# Tuning a minibinder against a NifU family protein

The target is a SUF system NifU family Fe-S cluster assembly protein from Chloroflexota, or possibly one domain of it.

Target sequence: MAESGLLEDLYREIILDHYRQPRNRDAAIEPTCSADGANPLCGDQVRIDVALDGDVIRNISFSGQGCSISQASASMMTEYVKGRTTAEALGGVDAFQQMMLTGEAPEIDGFDDIASLVGVAKFAARVKCASLGWKTLAQALAEGGGTVTTEDGSR

Starting minibinder, 65 residues: PPFPFEYFKGMTPEEVFENFEEFKKEYKENGGSKEEYEEVLSYFFDYFLENDGELFDRFVELANQ

Computed backbone of the complex, before any changes:
Amino acid sequence: MAESGLLEDLYREIILDHYRQPRNRDAAIEPTCSADGANPLCGDQVRIDVALDGDVIRNISFSGQGCSISQASASMMTEYVKGRTTAEALGGVDAFQQMMLTGEAPEIDGFDDIASLVGVAKFAARVKCASLGWKTLAQALAEGGGTVTTEDGSR
Amino acid sequence: PPFPFEYFKGMTPEEVFENFEEFKKEYKENGGSKEEYEEVLSYFFDYFLENDGELFDRFVELANQ
């Protein structure tokens, strides 16, 4: 009964925390694979850099510009996948996509902050913002023989 | 963002919410571009997310009705 009102307040605070204090944003890493993503409808742009150690995501960074939802979602995504295998990370991408399609938060260890975005599923334009970082991660891992860029100055 | 920032300047969250309700009513009654409707909804979304948690929850509930 009282769970929905209190939980919704908690979700907003989690989203704002990740937006105002983003994790892994503009982190200096030596990536093994990377991708750029854009949402042409709202102009959001993100770059995901991944440092793999075998099949494990040893480190990850996001950069770019976007709305509060796209930035918060990227922050949550990087915190979730850091230290996980690429297979686990791609499973997270699929789980996030299902949450946006169904409006139901999955029961997955480590998804607690990400579940705060479940209400976004009701807003088609915000789903695109929330999904951008996750789709860009999947692209980076799919292109995974990538170019490792050690020189700063390319963005 | 250019439009909602200046449009909402000087308004209370309650006044912004009244504007959202009028905007939604006009769209339901008169129609219009779905893309423009969703774009304007996104400005209200961003406003309430940052400025008023109770109205944010109400906005999220109503925006898809």

The site is mostly helical. The target offers hydrophobic side chains, including Ile15, Leu16, Ile69 and Phe123, among charged ones such as Glu8, Asp9, Arg12, Lys122 and Arg126. The binder faces them with its second and third helices.

A script makes each mutant by changing the reference, meaning the best binder so far. All structures and binding effects are computed predictions, not measurements.

## Leucine 49 to aspartate

The binder's Leu49, in helix 2, rests against the target's Arg12, Ile15 and Leu16, and its backbone hydrogen-bonds to Arg12. Aspartate here: keep or toss, binding-wise?

Result: Toss; predicted binding worsens. The mutant has no reliable placement on the target, probably because a charge is costly to bury among hydrophobic side chains.

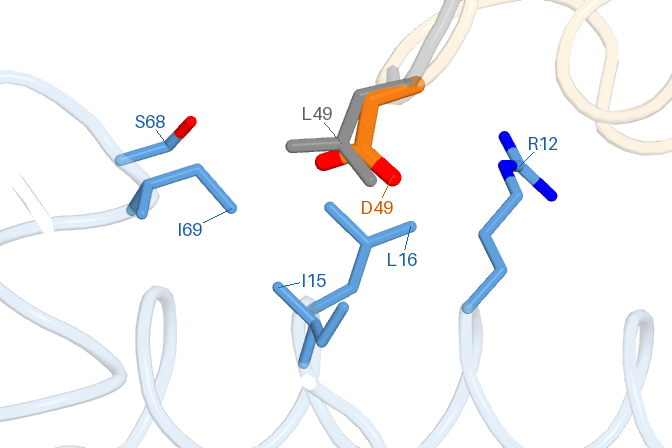
Leucine 49 to aspartate, overlaid on the reference pose, with the old side chain gray, the new one orange and target Arg12, Ile15, Leu16, Ser68 and Ile69 blue. Only one of the repeated predictions is pictured each time, with dashes for its possible hydrogen bonds; the text follows the consensus of the predictions, so the two can differ.

## Phenylalanine 5 to lysine

Phe5 sits in a binder loop with no consistent target contact. Is lysine a neutral change as far as binding goes?

Result: Yes, it is predicted to be about neutral, and the reference stays. Lys5 finds no steady partner either, which may explain the indifference, although the binder's Leu49 loses touch with target Leu16.

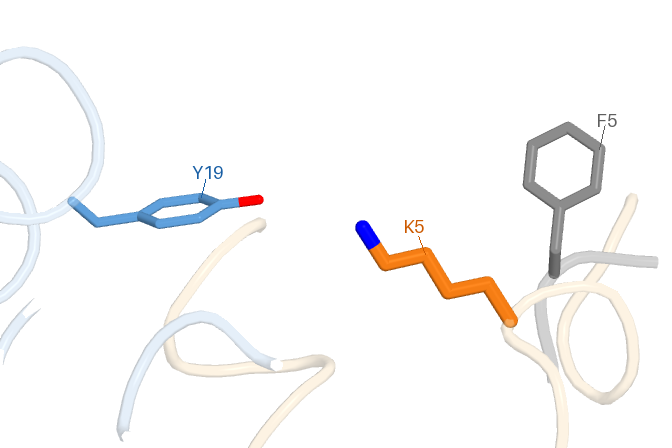
Phenylalanine 5 to lysine, shown with target Tyr19.

## Phenylalanine 59 to tyrosine, asparagine 64 to aspartate

Phe59, in binder helix 3, leans on target Phe123. Asn64, in the loop beyond, touches target Lys122 and hydrogen-bonds to its backbone. Do tyrosine and aspartate make this a better binder?

Result: No, a worse one in the prediction, with no convincing bound arrangement. Aspartate lacks asparagine's hydrogen-bond donor, and tyrosine brings a hydroxyl to a hydrophobic contact. Either could be responsible.

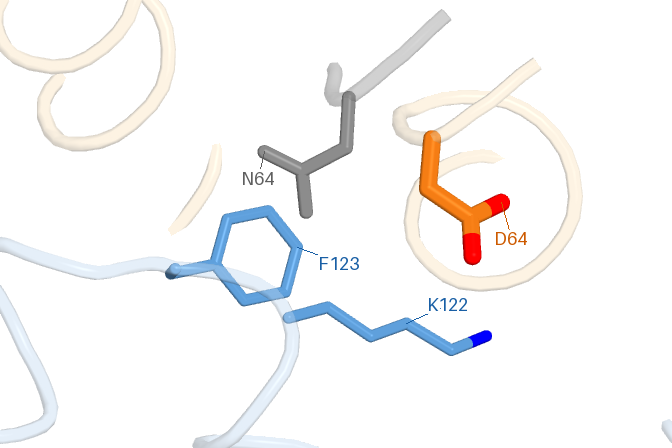
Asparagine 64 to aspartate, with target Lys122 and Phe123.

## Aspartate 52 to serine

Asp52, in the loop between binder helices 2 and 3, only grazes target Arg12. True or false: serine would cost the binder some of its binding.

Result: True, predicted binding is lost, and the docking becomes uncertain. So faint a contact explains little, but aspartate may shape the loop or attract the arginine from a distance.

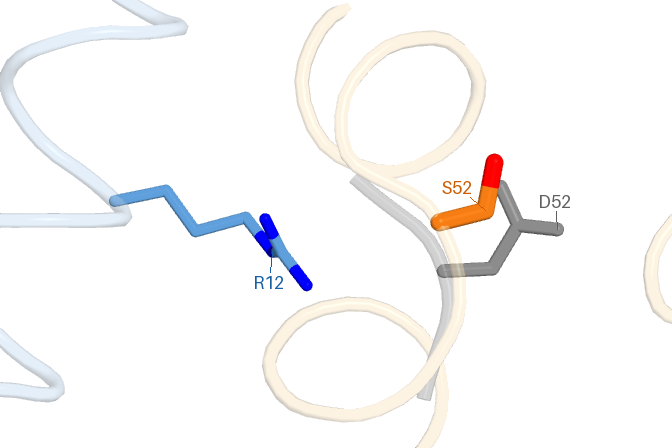
Aspartate 52 to serine, with target Arg12.

## Phenylalanine 5 to lysine, asparagine 64 to histidine

The binder's Phe5 has no regular partner, while its Asn64 holds target Lys122. Lysine and histidine together: keep or toss?

Result: Keep; predicted binding improves, and this mutant becomes the reference. His64 retains the Lys122 contacts and adds target Phe123, while binder Leu49 reaches target Ile69. Since Lys5 alone is neutral, histidine probably earns the gain, with a ring that can both donate a hydrogen bond and lie against an aromatic neighbor.

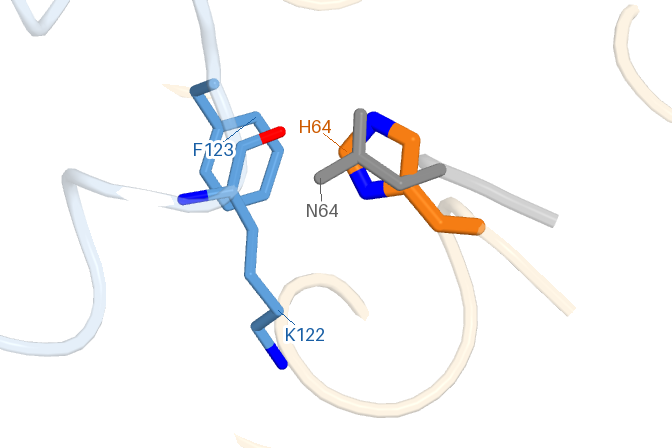
Asparagine 64 to histidine, with target Lys122 and Phe123.

## Glutamate 50 to histidine, aspartate 52 to tyrosine, phenylalanine 59 to valine

Glu50, in binder helix 2, brushes target Arg12, Tyr19, Arg20 and Ser68. The binder's Asp52 skims that same Arg12, and its Phe59 meets target Phe123. Is this trio of changes neutral for binding?

Result: No, it's predicted to be highly detrimental, and no clear binding mode emerges. Removing acids near arginines could hurt, as could shrinking a hydrophobic contact, but the effects can't be separated here.

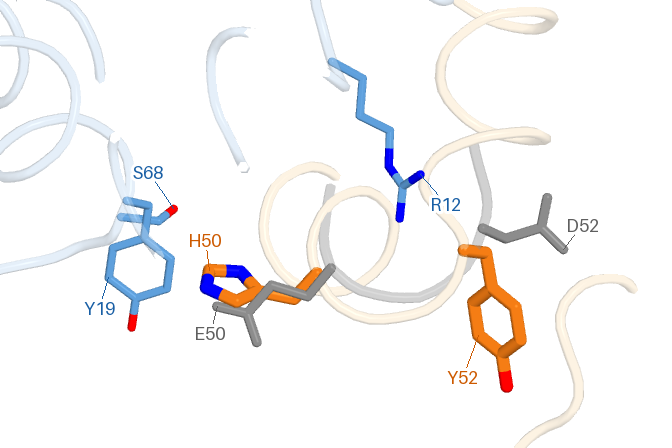
Glutamate 50 to histidine and aspartate 52 to tyrosine, overlaid on the reference pose, with target Arg12, Tyr19 and Ser68.

## Phenylalanine 56 to leucine, glutamate 61 to tyrosine

In binder helix 3, Phe56 lies against target Arg12, while Glu61 has no lasting contact. Do leucine and tyrosine make a better binder?

Result: No, the modelled binder is worse and cannot be placed with confidence. Arginine may prefer a flat ring to leucine, though the change at 61 could also contribute.

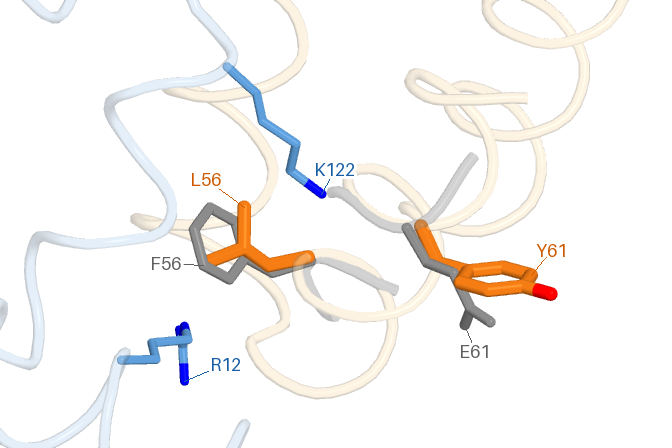
Phenylalanine 56 to leucine and glutamate 61 to tyrosine, overlaid on the reference pose, with target Arg12 and Lys122.

## Serine 42 to glycine, phenylalanine 56 to tyrosine, valine 60 to methionine

Ser42, in binder helix 2, touches target Arg126. In helix 3, Phe56 and Val60 meet target Arg12 and Phe123, respectively. True or false: these changes would cost some binding.

Result: False; the predicted gain is large, and all three enter the reference. Gly42's backbone hydrogen-bonds to target Arg126, Tyr56 stays on Arg12, and Met60 spans target Gly119 and Phe123. Binder Glu50 also gains hydrogen bonds to target Arg20 and Ser68. Glycine may allow a closer approach while methionine reaches farther, but no single change can claim the credit.

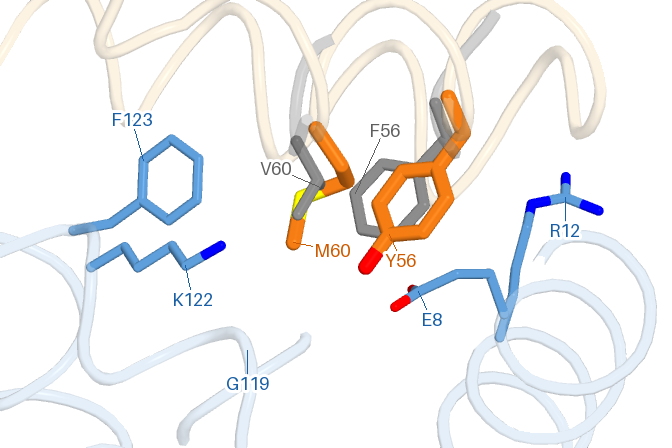
Valine 60 to methionine and phenylalanine 56 to tyrosine, with target Glu8, Arg12, Gly119, Lys122 and Phe123.

## Leucine 49 to valine

The binder's Leu49 now nestles among target Arg12, Ile15 and Ile69. Valine in its place: keep or toss?

Result: Toss; computed binding worsens sharply. Val49 keeps the backbone hydrogen bond to Arg12 but loses the packing, and new contacts from binder Phe45 and Phe48 don't compensate. Valine seems too short to fill the space.

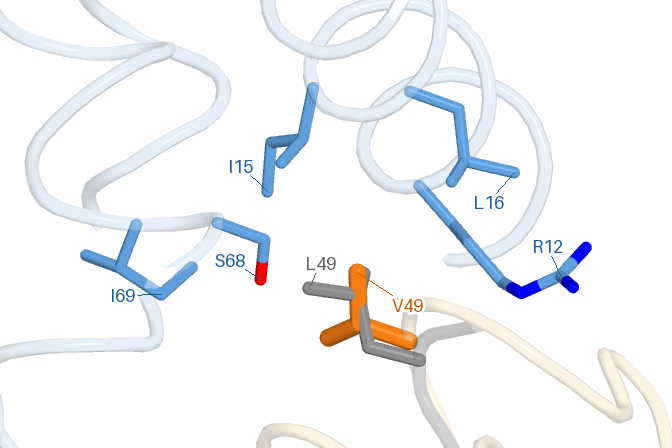
Leucine 49 to valine, with target Arg12, Ile15, Leu16, Ser68 and Ile69.

## Aspartate 46 to tyrosine

Asp46, in binder helix 2, forms a salt bridge with target Arg126. Is tyrosine a neutral change for binding?

Result: No, it's strongly detrimental in the prediction. Tyr46 touches target Cys67, Ile69 and Arg126, but the salt bridge goes, as do the backbone hydrogen bonds from binder Gly42 and Glu50. Extra packing apparently cannot replace these polar links.

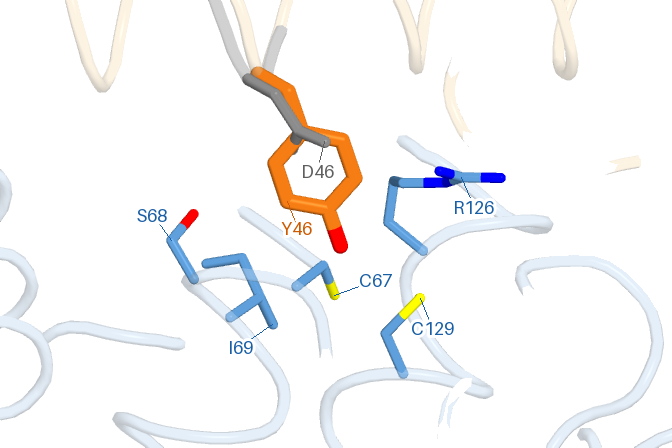
Aspartate 46 to tyrosine, with target Cys67, Ser68, Ile69, Arg126 and Cys129.

## Aspartate 52 to tyrosine

The binder's Asp52 still makes only glancing contact with target Arg12. Does tyrosine, on its own, make a better binder?

Result: No, it is predicted to make a far worse one. Tyr52 hardly engages Arg12 either. Contacts appear elsewhere, but binder Gly42 and Glu50 lose their backbone hydrogen bonds, suggesting that this loop influences how the whole binder sits.

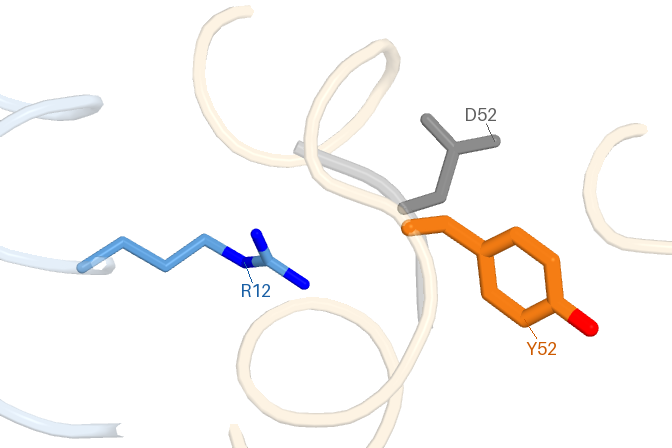
Aspartate 52 to tyrosine, with target Arg12.

## Leucine 49 to isoleucine, aspartate 57 to leucine, histidine 64 to asparagine

Binder Leu49 contacts target Arg12, Ile15 and Ile69. Asp57, in binder helix 3, lies near the target's acidic Glu8 and Asp9, and His64 holds target Lys122 and Phe123. True or false: these replacements would cost some binding.

Result: True, modelled binding drops. Ile49 keeps its backbone hydrogen bond but packs only against target Ile15. Leu57 meets target Glu8, while Asn64 loses the hydrogen bond and the Phe123 contact. The losses plausibly outweigh any relief of charge repulsion.

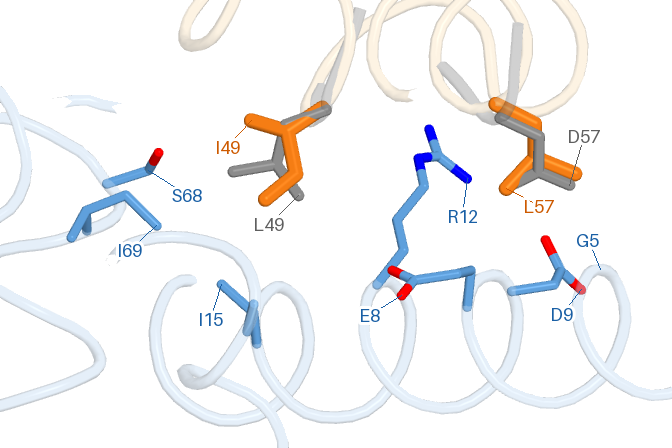
Leucine 49 to isoleucine and aspartate 57 to leucine, with target Glu8, Asp9, Arg12, Ile15 and Ile69.

## Aspartate 46 to tryptophan

The binder's Asp46 pairs its charge with target Arg126. Tryptophan here: keep or toss?

Result: Toss; expected binding falls steeply, leaving no trustworthy model of the complex. As with tyrosine, lost charge and added bulk are the likely causes.

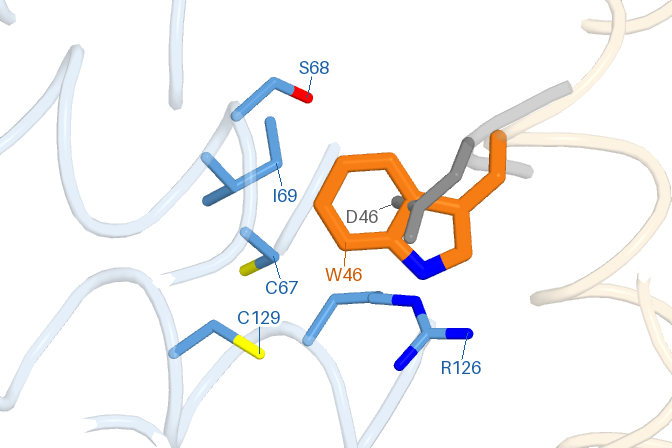
Aspartate 46 to tryptophan, with target Cys67, Ser68, Ile69, Arg126 and Cys129.

## Glycine 42 to aspartate

The binder's Gly42 hydrogen-bonds through its backbone to the target's positively charged Arg126. Is aspartate neutral as far as binding goes?

Result: No, it's predicted to be very detrimental. Asp42 keeps that bond and even adds a salt bridge. However, binder Leu49 trades its packing against target Arg12 and Ile69 for Leu16, and binder Glu50 loses its bond to target Arg20. Making room for the side chain probably shifts the helix.

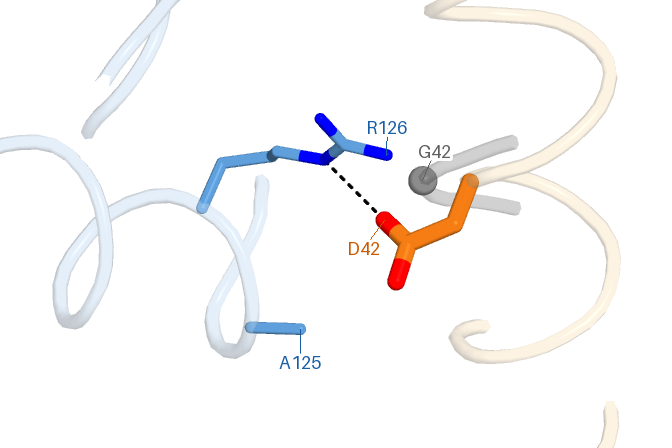
Glycine 42 to aspartate, with target Ala125 and Arg126.

## Glycine 53 to alanine

Gly53, at the start of binder helix 3, is just within reach of target Asp9 and Arg12. Does alanine make a better binder?

Result: No, predicted binding is much the same, so the reference keeps glycine. The new methyl group rests on Arg12, apparently adding too little to matter.

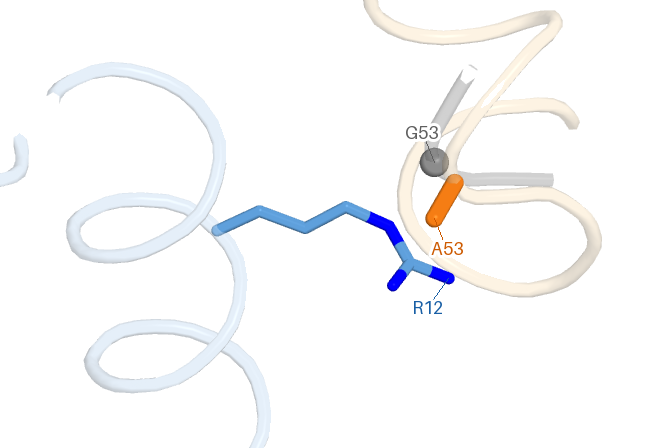
Glycine 53 to alanine, with target Arg12.

## Aspartate 57 to lysine

The binder's Asp57 sits close to target Glu8 and Asp9, which share its negative charge. True or false: lysine would cost some binding.

Result: False; predicted binding improves, and this mutant becomes the reference. Lys57 lies along target Gly5, Glu8 and Asp9 and forms a salt bridge with Asp9. Turning repulsion into attraction likely explains the gain, even though binder Glu54 now sits near that same aspartate.

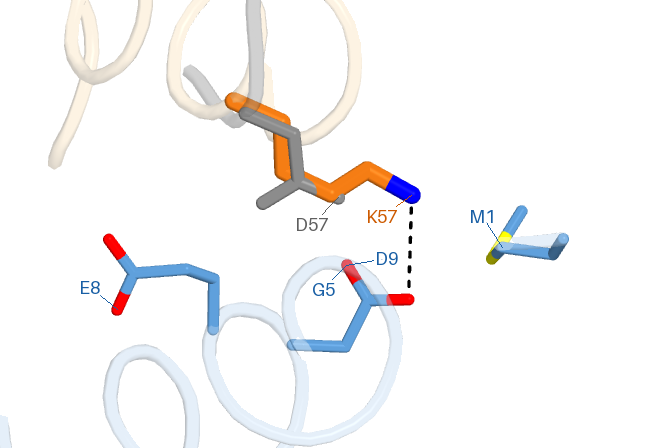
Aspartate 57 to lysine, with target Met1, Gly5, Glu8 and Asp9.

## What this target wants from a binder

The best design carries Lys5, Gly42, Tyr56, Lys57, Met60 and His64. Its interface is confidently modelled, and its predicted binding is far better than the starting design's.

Final sequence: PPFPKEYFKGMTPEEVFENFEEFKKEYKENGGSKEEYEEVLGYFFDYFLENDGELYKRFMELAHQ

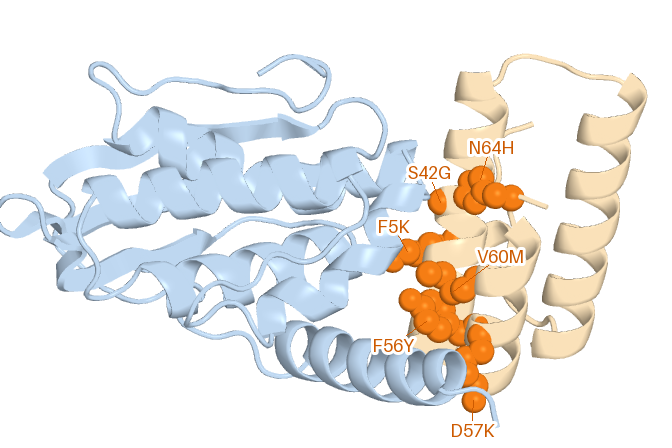
The final complex, with the target pale blue, the binder pale orange and side chains that differ from the start as orange spheres.

On binder helix 2, the predictions favor a precise fit. Glycine at 42 and aspartate at 46 engage target Arg126, while leucine at 49 fills the space among target Arg12, Ile15 and Ile69. The following loop does best with aspartate at 52, despite its faint contact.

Along helix 3 and beyond, they favor a positive charge at 57 facing target Glu8 and Asp9, and histidine at 64 beside target Lys122. Hydrophobic binder residues Phe45, Phe59 and Met60 surround target Phe123, and an aromatic ring at 56 meets target Arg12, though none of these is tested alone.

The predictions argue against shortening or charging Leu49, putting bulky aromatics at 46, and swapping Asp52 for serine or tyrosine. They also disfavor aspartate at 42, where a new salt bridge comes at the expense of contacts farther along the helix.